# Mutating a minibinder against a DUF302 domain-containing protein

The target was a DUF302 domain-containing protein from Burkholderiaceae.

Target sequence: MTTQPEPSAAPPSTALTLPSRHDFQTTVIRLKEALAASGITLFADIDQAAAAREAGMALRPTRLFLFGNPKAGTPVMVANPLAALELPLRAVIWEDDEHAVHLTYHDVTKTLGGVYRVDPSIYAPLSRMPGLLQRIVDED

Starting binder sequence: DITDLLTEEFGLEEKDGGDDDYHYFLKIKDPDHWIAFFYNRNTKELEVILEDDDDIRTYIFDLR

Here is the predicted structure of the unmutated complex.
């Protein structure tokens, strides 16, 4: 006599979404200003809605940013080379169908700590990112 | 000096930082429970990051 286990649910999401109190373009500007003020390199700014328009398709405002600091990220990749799939860090600013603006990023504790098994002693400097991102979306 | 307090009174381990002006201290109980301190000598800003069971919190103190 056997019982079949329930189907496995999808893995828990590592994504965290913050509502922005600012419109889309202001949120983008605030992100870029915060990165610059913190000495964080912006490696890429990918306007996904513009790319969709060039392909003849429509996408609500969606912008992907890749950013980081090699001093913080390199020790993580030394500890686990596969973590290079997660670095540099990334965030998406996007607008929903009600025109609310959101900032979405991956929780580094769950990704680097949980999935890639990197010790907090190595990745902790990257855990400063959630506070930076929260300030971008908050009122002044 | 806050760096002396963190090491001598609280027993925290200072780590190599990414910047000459930044000092970074860490105490780890286990991967789900740790606390980190980042101190900038130029701005006198202390940033504290607390990880407690999937909940990460950031506190910033101006120590001027």
């Amino acid at each position: 006599m056997t019982t079949q286990p329930e189907p496995s649910a999808a893995p828990p999401s590592t994504a965290l979404t913050l509502p922005s109190r600012h419109d889309f373009q202001t949120t983008v500007i605030r992100l870029k200003e915060a990165l610059a003020a913190s000495g964080i390199t912006l490696f890429a700014d990918i306007d996904q809605a513009a790319a969709a328009r060039e392909a003849g398709m429509a996408l609500r405002p969606t912008r992907l940013f890749l950013f980081g600091n090699p001093k913080a990220g390199t020790p993580v990749m030394v500890a686990n080379p596969l973590a290079a799939l997660e670095l540099p860090l990334r965030a998406v600013i996007w607008e929903d169908d009600e025109h609310a603006v959101h900032l979405t990023y991956h929780d580094v504790t769950k990704t680097l700590g949980g999935v890639y098994r990197v010790d907090p002693s190595i990745y902790a400097p990257l855990s400063r990112m959630p506070g930076l991102l929260q300030r971008i979306v908050d009122e002044d | 000096d806050i760096t002396d307090l963190l090491t001598e009174e609280f027993g925290l381990e200072e780590k190599d930082g990414g910047d000459d002006d930044y000092h970074y201290f860490l105490k780890i109980k286990d991967p789900d429970h740790w606390i980190a301190f980042f101190y900038n000598r130029n701005t006198k800003e202390l940033e504290v990051i607390l990880e407690d069971d999937d909940d990460i919190r950031t506190y910033i103190f101006d120590l001027r």

Nothing was measured in the laboratory; all structures and effects on binding are a model's predictions.

Trial 1. Binder Ile28, a strand residue resting against the target's Pro120 and Ser121, was mutated to Val. Predicted affinity held about level, and the starting design remained the running best. Valine, one carbon smaller, kept only the Pro120 contact, suggesting that reaching Ser121 from here mattered little.

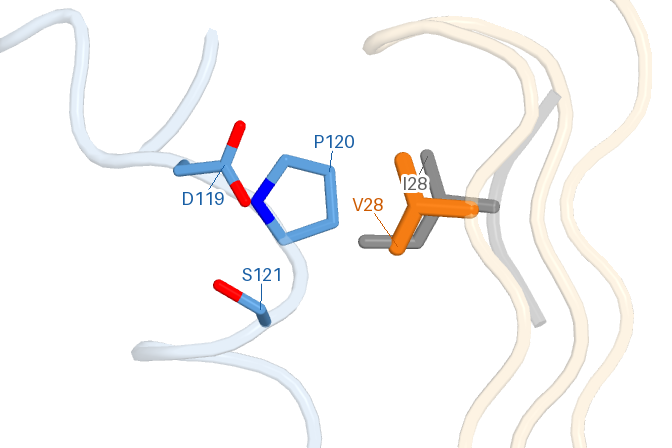
Ile28 to Val near target Asp119, Pro120 and Ser121, with the old side chain gray, the new one orange and target residues blue. Dashes in these pictures mark polar contacts in a single prediction; the discussion ignores those that don't recur across predictions.

Trial 2. On the same binder strand, Leu26, which touched target Ser121, was changed to Met. The variant was more likely to bind, by the model, and became the running best. Met26 lay across target Pro120, Ser121 and Ala124, although binder Ile28 lost its contact with Pro120. The longer, flexible side chain probably followed the helix surface better than branched leucine.

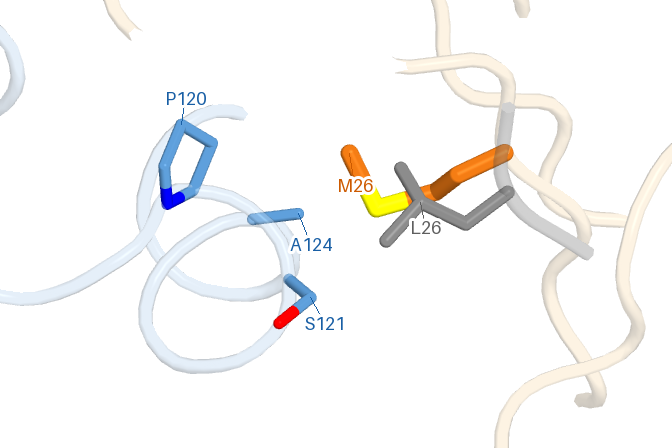
Leu26 to Met, with target Pro120, Ser121 and Ala124.

Trial 3. The mutation Gly17 to Ser altered a binder loop residue that had no lasting contact with the target. Predicted affinity hardly moved, and glycine was kept. The serine only grazed target Lys71, apparently too lightly to matter.

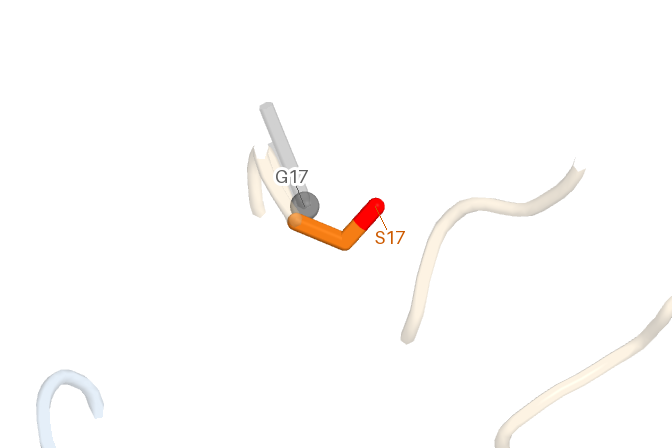
Gly17 to Ser, with no target residue close enough to be drawn.

Trial 4. Two binder mutations were made together, Tyr24 to Leu and Ile60 to Tyr. Tyr24 had hydrogen-bonded to the backbone of target Ser121 and leaned on Pro125, while Ile60 only brushed target Arg135. Predicted affinity rose, and both were carried forward. Leu24 scarcely reached Ser121, but Tyr60 lay against target Gly131 and Arg135, hydrogen-bonding to the arginine and to the glycine's backbone. Elsewhere, binder Asp19 gained a hydrogen bond to target Asn69 and binder Ile28 regained target Pro120, while binder Pro31 and Trp34 lost their packing against target Pro120 and Ala124, respectively. The new tyrosine's ring and hydroxyl may have outweighed the losses, but neither mutation was tested alone.

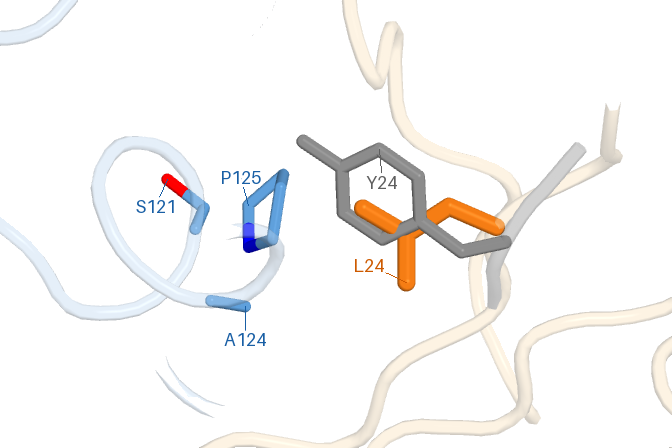
Tyr24 to Leu, with target Ser121, Ala124 and Pro125.

Trial 5. Binder Ile28, again in contact with target Pro120 and Ser121, was mutated to Gly. By the model, this design was less likely to bind than the running best, and it was dropped. Gly28 made no stable contact, though binder Trp34 recovered target Ala124. Since valine had been tolerated, the position seemed to need enough nonpolar side chain to reach Pro120.

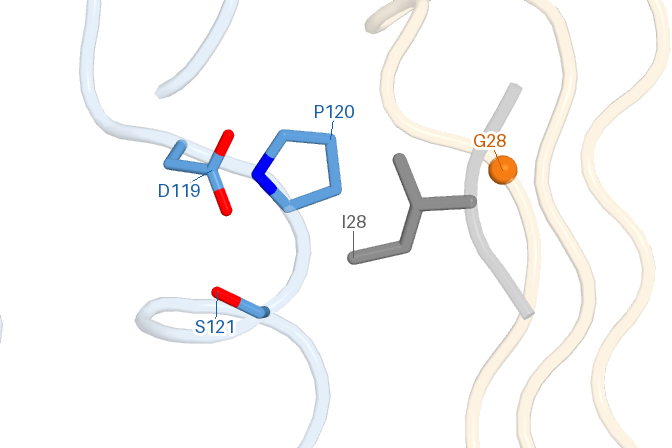
Ile28 to Gly, with target Asp119, Pro120 and Ser121.

Trial 6. In a binder loop, Tyr22, by then only skimming target Pro125 and Arg128, was changed to Val. A rise in predicted affinity made this the running best. Val22 just brushed Arg128, and the hydrogen bond to target Asn69 passed from binder Asp19 to the backbone of binder Gly18. Removing a bulky, little-used ring may have let the loop settle more favorably.

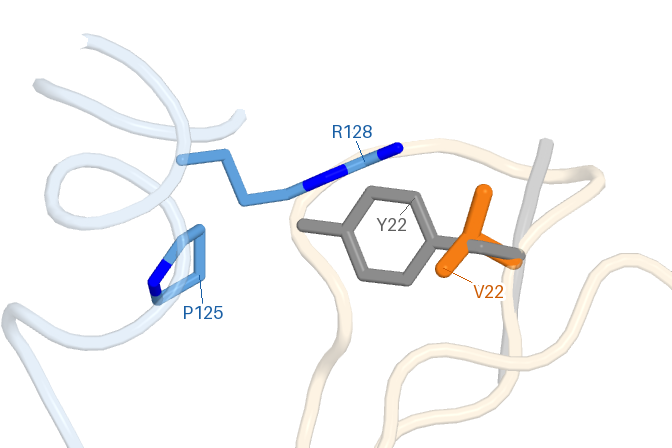
Tyr22 to Val, with target Pro125 and Arg128.

Trial 7. The binder received both Lys15 to His and Glu47 to Leu. Lys15 had touched target Ser121, and Glu47 had lain against target Arg128 in a salt bridge. Predicted affinity fell sharply, and the pair was discarded. The model could not place the binder reliably, so no new contacts could be assigned. Loss of the salt bridge was a plausible cause, although this trial alone could not separate the two mutations.

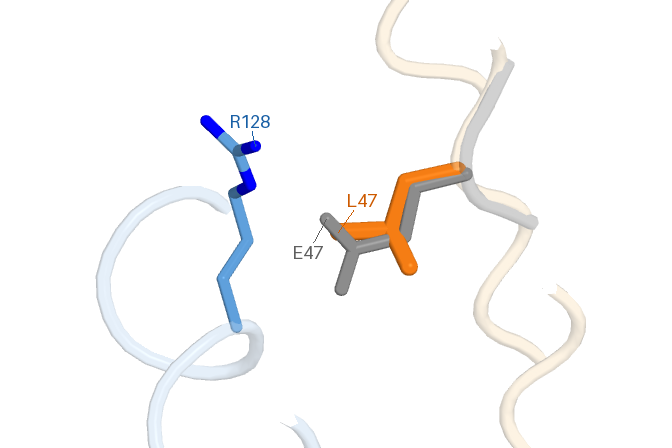
Glu47 to Leu, laid onto the earlier design's pose beside target Arg128.

Trial 8. Binder Met26, which spanned target Pro120, Ser121 and Ala124, was mutated to Thr. The model rated the variant less likely to bind, so methionine stayed. Thr26 retained only a glancing contact with Ser121. Threonine, leucine and methionine together suggested that a longer nonpolar reach suited this position.

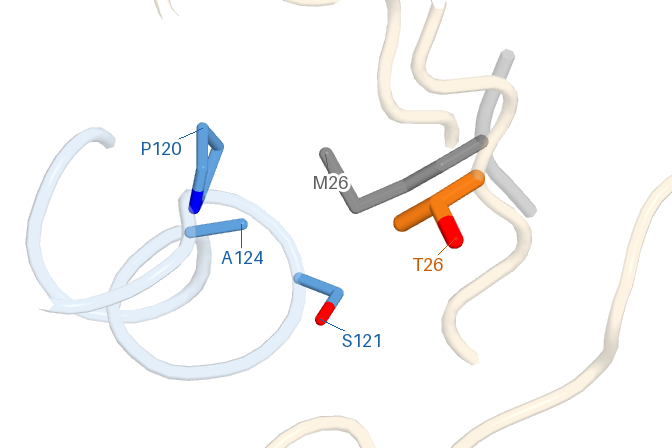
Met26 to Thr, with target Pro120, Ser121 and Ala124.

Trial 9. The mutation Lys15 to Asp reversed the charge of a binder strand residue that rested on target Ser121. Predicted affinity fell, leaving the running best unchanged. Asp15 had no persistent contact with the target. It was probably too short to reach the serine, though its negative charge may also have contributed.

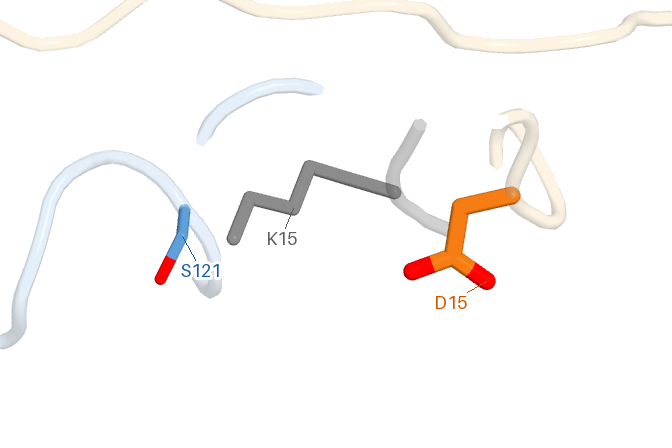
Lys15 to Asp, with target Ser121.

Trial 10. Binder Trp34, which sat against target Pro120 and Tyr123, was changed to Phe. The result was less likely to bind, by the model, and tryptophan was retained. Phe34 kept Pro120 but lost Tyr123, while binder Thr58 gained a contact with target Gly131. A single ring apparently could not cover the surface spanned by tryptophan's fused rings.

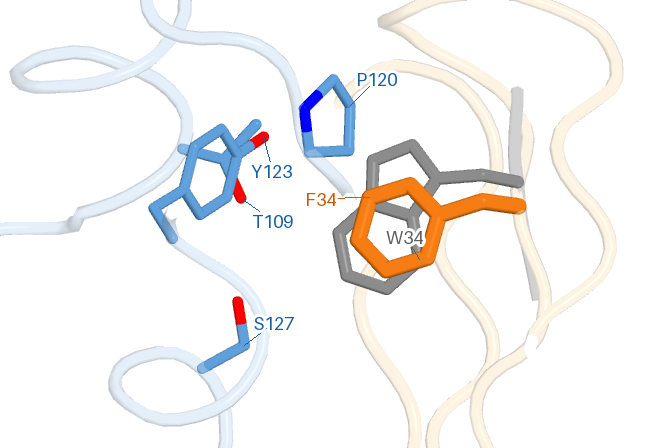
Trp34 to Phe, with target Thr109, Pro120, Tyr123 and Ser127.

Trial 11. Binder Glu51, which had no consistent target contact in the running best at this stage, was mutated to Arg. Predicted affinity was essentially unchanged, and the mutation was not kept. Arg51 merely brushed target Thr109, Lys110 and Tyr123. Such loose contact may explain why even a charge reversal was tolerated.

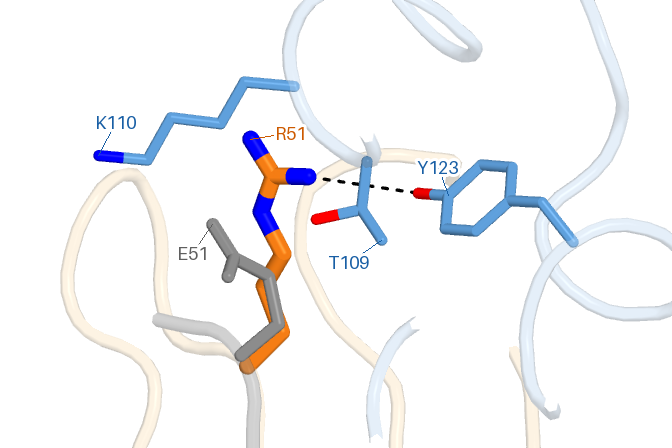
Glu51 to Arg, with target Thr109, Lys110 and Tyr123.

Trial 12. The binder mutation Lys15 to His was made alone, replacing the lysine that touched target Ser121. Predicted affinity rose, and histidine entered the running best. His15 touched the same serine, so the contacts did not explain the gain. The result did, however, point to Glu47 to Leu as the damaging mutation in trial 7.

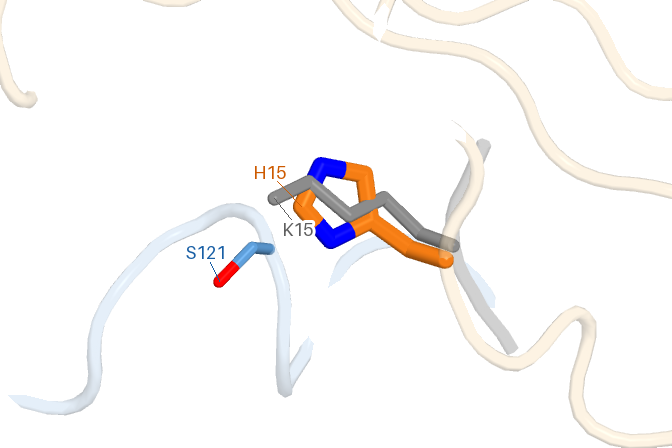
Lys15 to His, with target Ser121.

Trial 13. Binder Ile56, a strand residue in faint contact with target Thr109 and Ser127, was changed to Leu. The model found this design more likely to bind, and it became the running best. Leu56 settled against target Pro130, while binder Tyr60 lost its hydrogen bond to target Arg135 and re-formed one to the backbone of Gly131. Leucine branches one carbon farther from the backbone than isoleucine, which probably gave a better fit to the nonpolar proline ring.

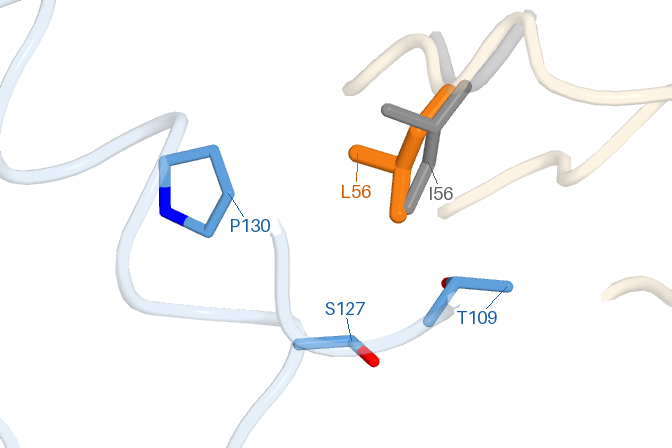
Ile56 to Leu, with target Thr109, Ser127 and Pro130.

Trial 14. Gly17 to Ser was tried again, with the binder's glycine now lightly touching target Pro125. The variant was about as likely to bind as the running best, by the model, and was set aside. Serine made the same marginal contact, and its hydroxyl appeared to find no partner on the target.

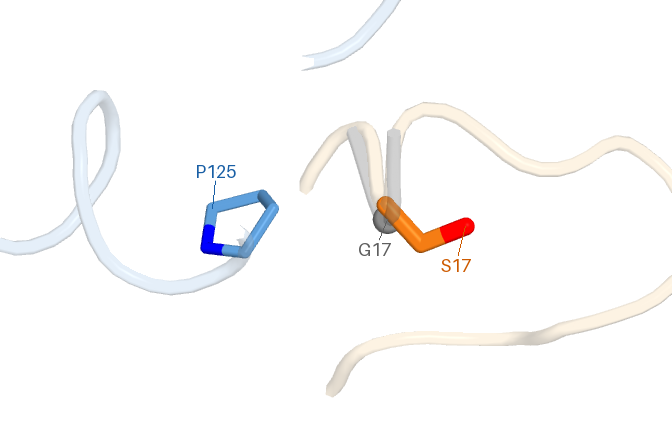
Gly17 to Ser, with target Pro125.

Trial 15. Binder Pro31, a loop residue that grazed target Thr109, Pro120 and Tyr123, was mutated to Ala. Predicted affinity fell steeply, so proline stayed. Ala31 rested against Pro120, and binder Glu51 lost a hydrogen bond to target Thr109 that was present in the running best. Replacing proline can loosen a loop, but these modest contact changes did not account for so large a fall.

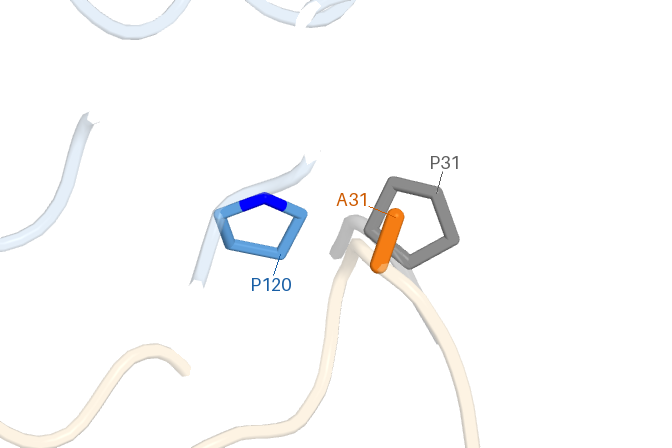
Pro31 to Ala, with target Pro120.

Trial 16. Pro31 to Ala was combined with Ile35 to Thr in the binder. The proline had the same light contacts as before, and Ile35, on a strand, had no regular partner on the target. Predicted affinity stayed close to that of the running best, and neither mutation was adopted. Ala31 skimmed target Pro120 and Tyr123, while Thr35 made no lasting contact. Threonine may have compensated indirectly, but the contacts did not show how, and the result cast doubt on any strict need for proline.

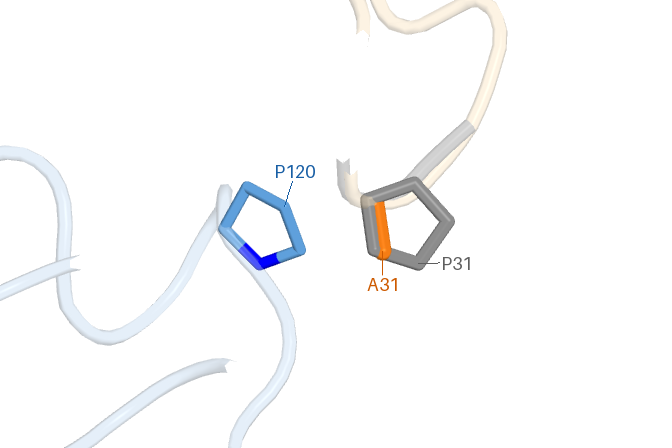
Pro31 to Ala in trial 16, with target Pro120.

Trial 17. Binder Glu47, the salt-bridge partner of target Arg128, was changed to Lys. By the model, the variant was far less likely to bind, and glutamate was retained. No dependable bound arrangement emerged. Lysine would put a positive charge beside the arginine, but the design with neutral leucine had also fared badly, so loss of the salt bridge was the likeliest shared cause.

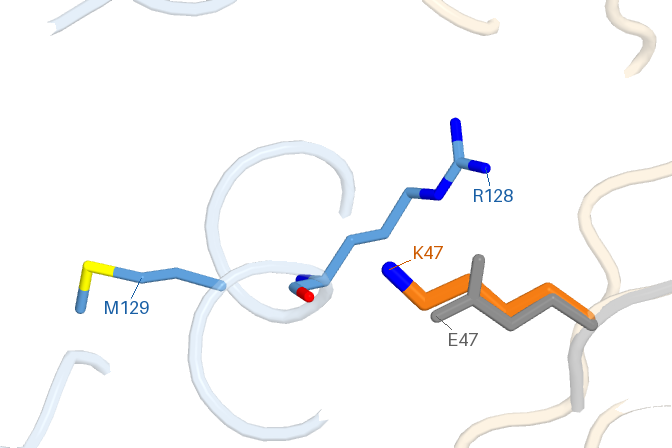
Glu47 to Lys, laid onto the earlier design's pose beside target Arg128 and Met129.

Trial 18. Binder Gly18, whose backbone hydrogen-bonded to target Asn69, was mutated to Leu. Predicted affinity fell, and the running best stood. Leu18 pressed against target Lys71, Ala72 and Pro125, and binder Trp34 gained target Ser127. However, the Asn69 bond disappeared, as did binder Asp20's salt bridge with Lys71 and binder Leu24's contact with Pro125. The bulky side chain probably displaced the loop, costing more than its new packing supplied.

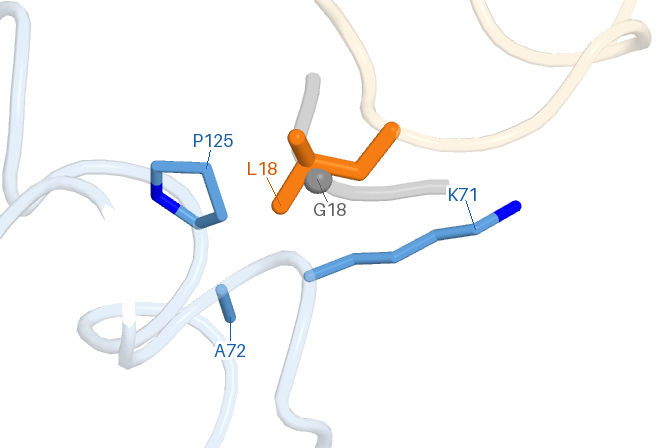
Gly18 to Leu, with target Lys71, Ala72 and Pro125.

Trial 19. Binder Gly18, still bonded to target Asn69, was changed to Ala. There was little change in predicted affinity, and glycine remained. Ala18 touched target Lys71, Ala72 and Pro125 while preserving the backbone hydrogen bond. A methyl group seemed small enough to fit without disrupting the loop, although its added contacts brought no evident benefit.

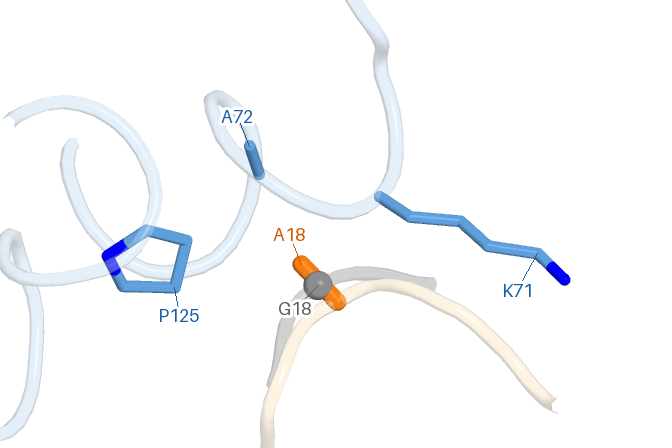
Gly18 to Ala, with target Lys71, Ala72 and Pro125.

The best design overall came from trial 13 and carried Lys15 to His, Tyr22 to Val, Tyr24 to Leu, Leu26 to Met, Ile56 to Leu and Ile60 to Tyr. By the model, it was far more likely to bind than the starting design, and its interface was predicted with confidence.

Final binder sequence: DITDLLTEEFGLEEHDGGDDDVHLFMKIKDPDHWIAFFYNRNTKELEVILEDDDDLRTYYFDLR

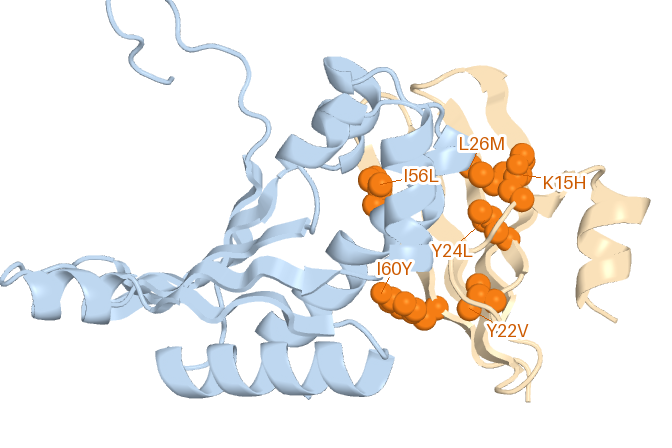
The final complex, with the target pale blue, the binder pale orange and side chains that differ from the start as orange spheres.

The predictions favored a binder whose strands laid mostly nonpolar side chains along the target's helical surface from Pro120 to Arg135, with an acidic residue, binder Glu47, paired to target Arg128. Around target Pro120 to Ala124, the binder did best with histidine at 15, long and flexible methionine at 26, isoleucine or valine at 28, and broad tryptophan at 34. Binder Leu24, Phe38 and Ile49 covered the stretch from target Ala124 to Arg128, though the last two were never varied. Farther along, binder Leu56 suited target Pro130, and binder Tyr60, tested only together with Leu24, met target Gly131 and Arg135.

In the binder loop facing target Asn69 and Lys71, the predictions favored glycine or alanine at 18, preserving the backbone hydrogen bond and the Asp20 salt bridge, and valine over tyrosine at 22. They argued most strongly against removing or reversing the charge at binder position 47. They also disfavored aspartate at 15, leucine at 18, threonine at 26, glycine at 28 and phenylalanine at 34. Proline was the safer choice at 31, although the evidence there was mixed.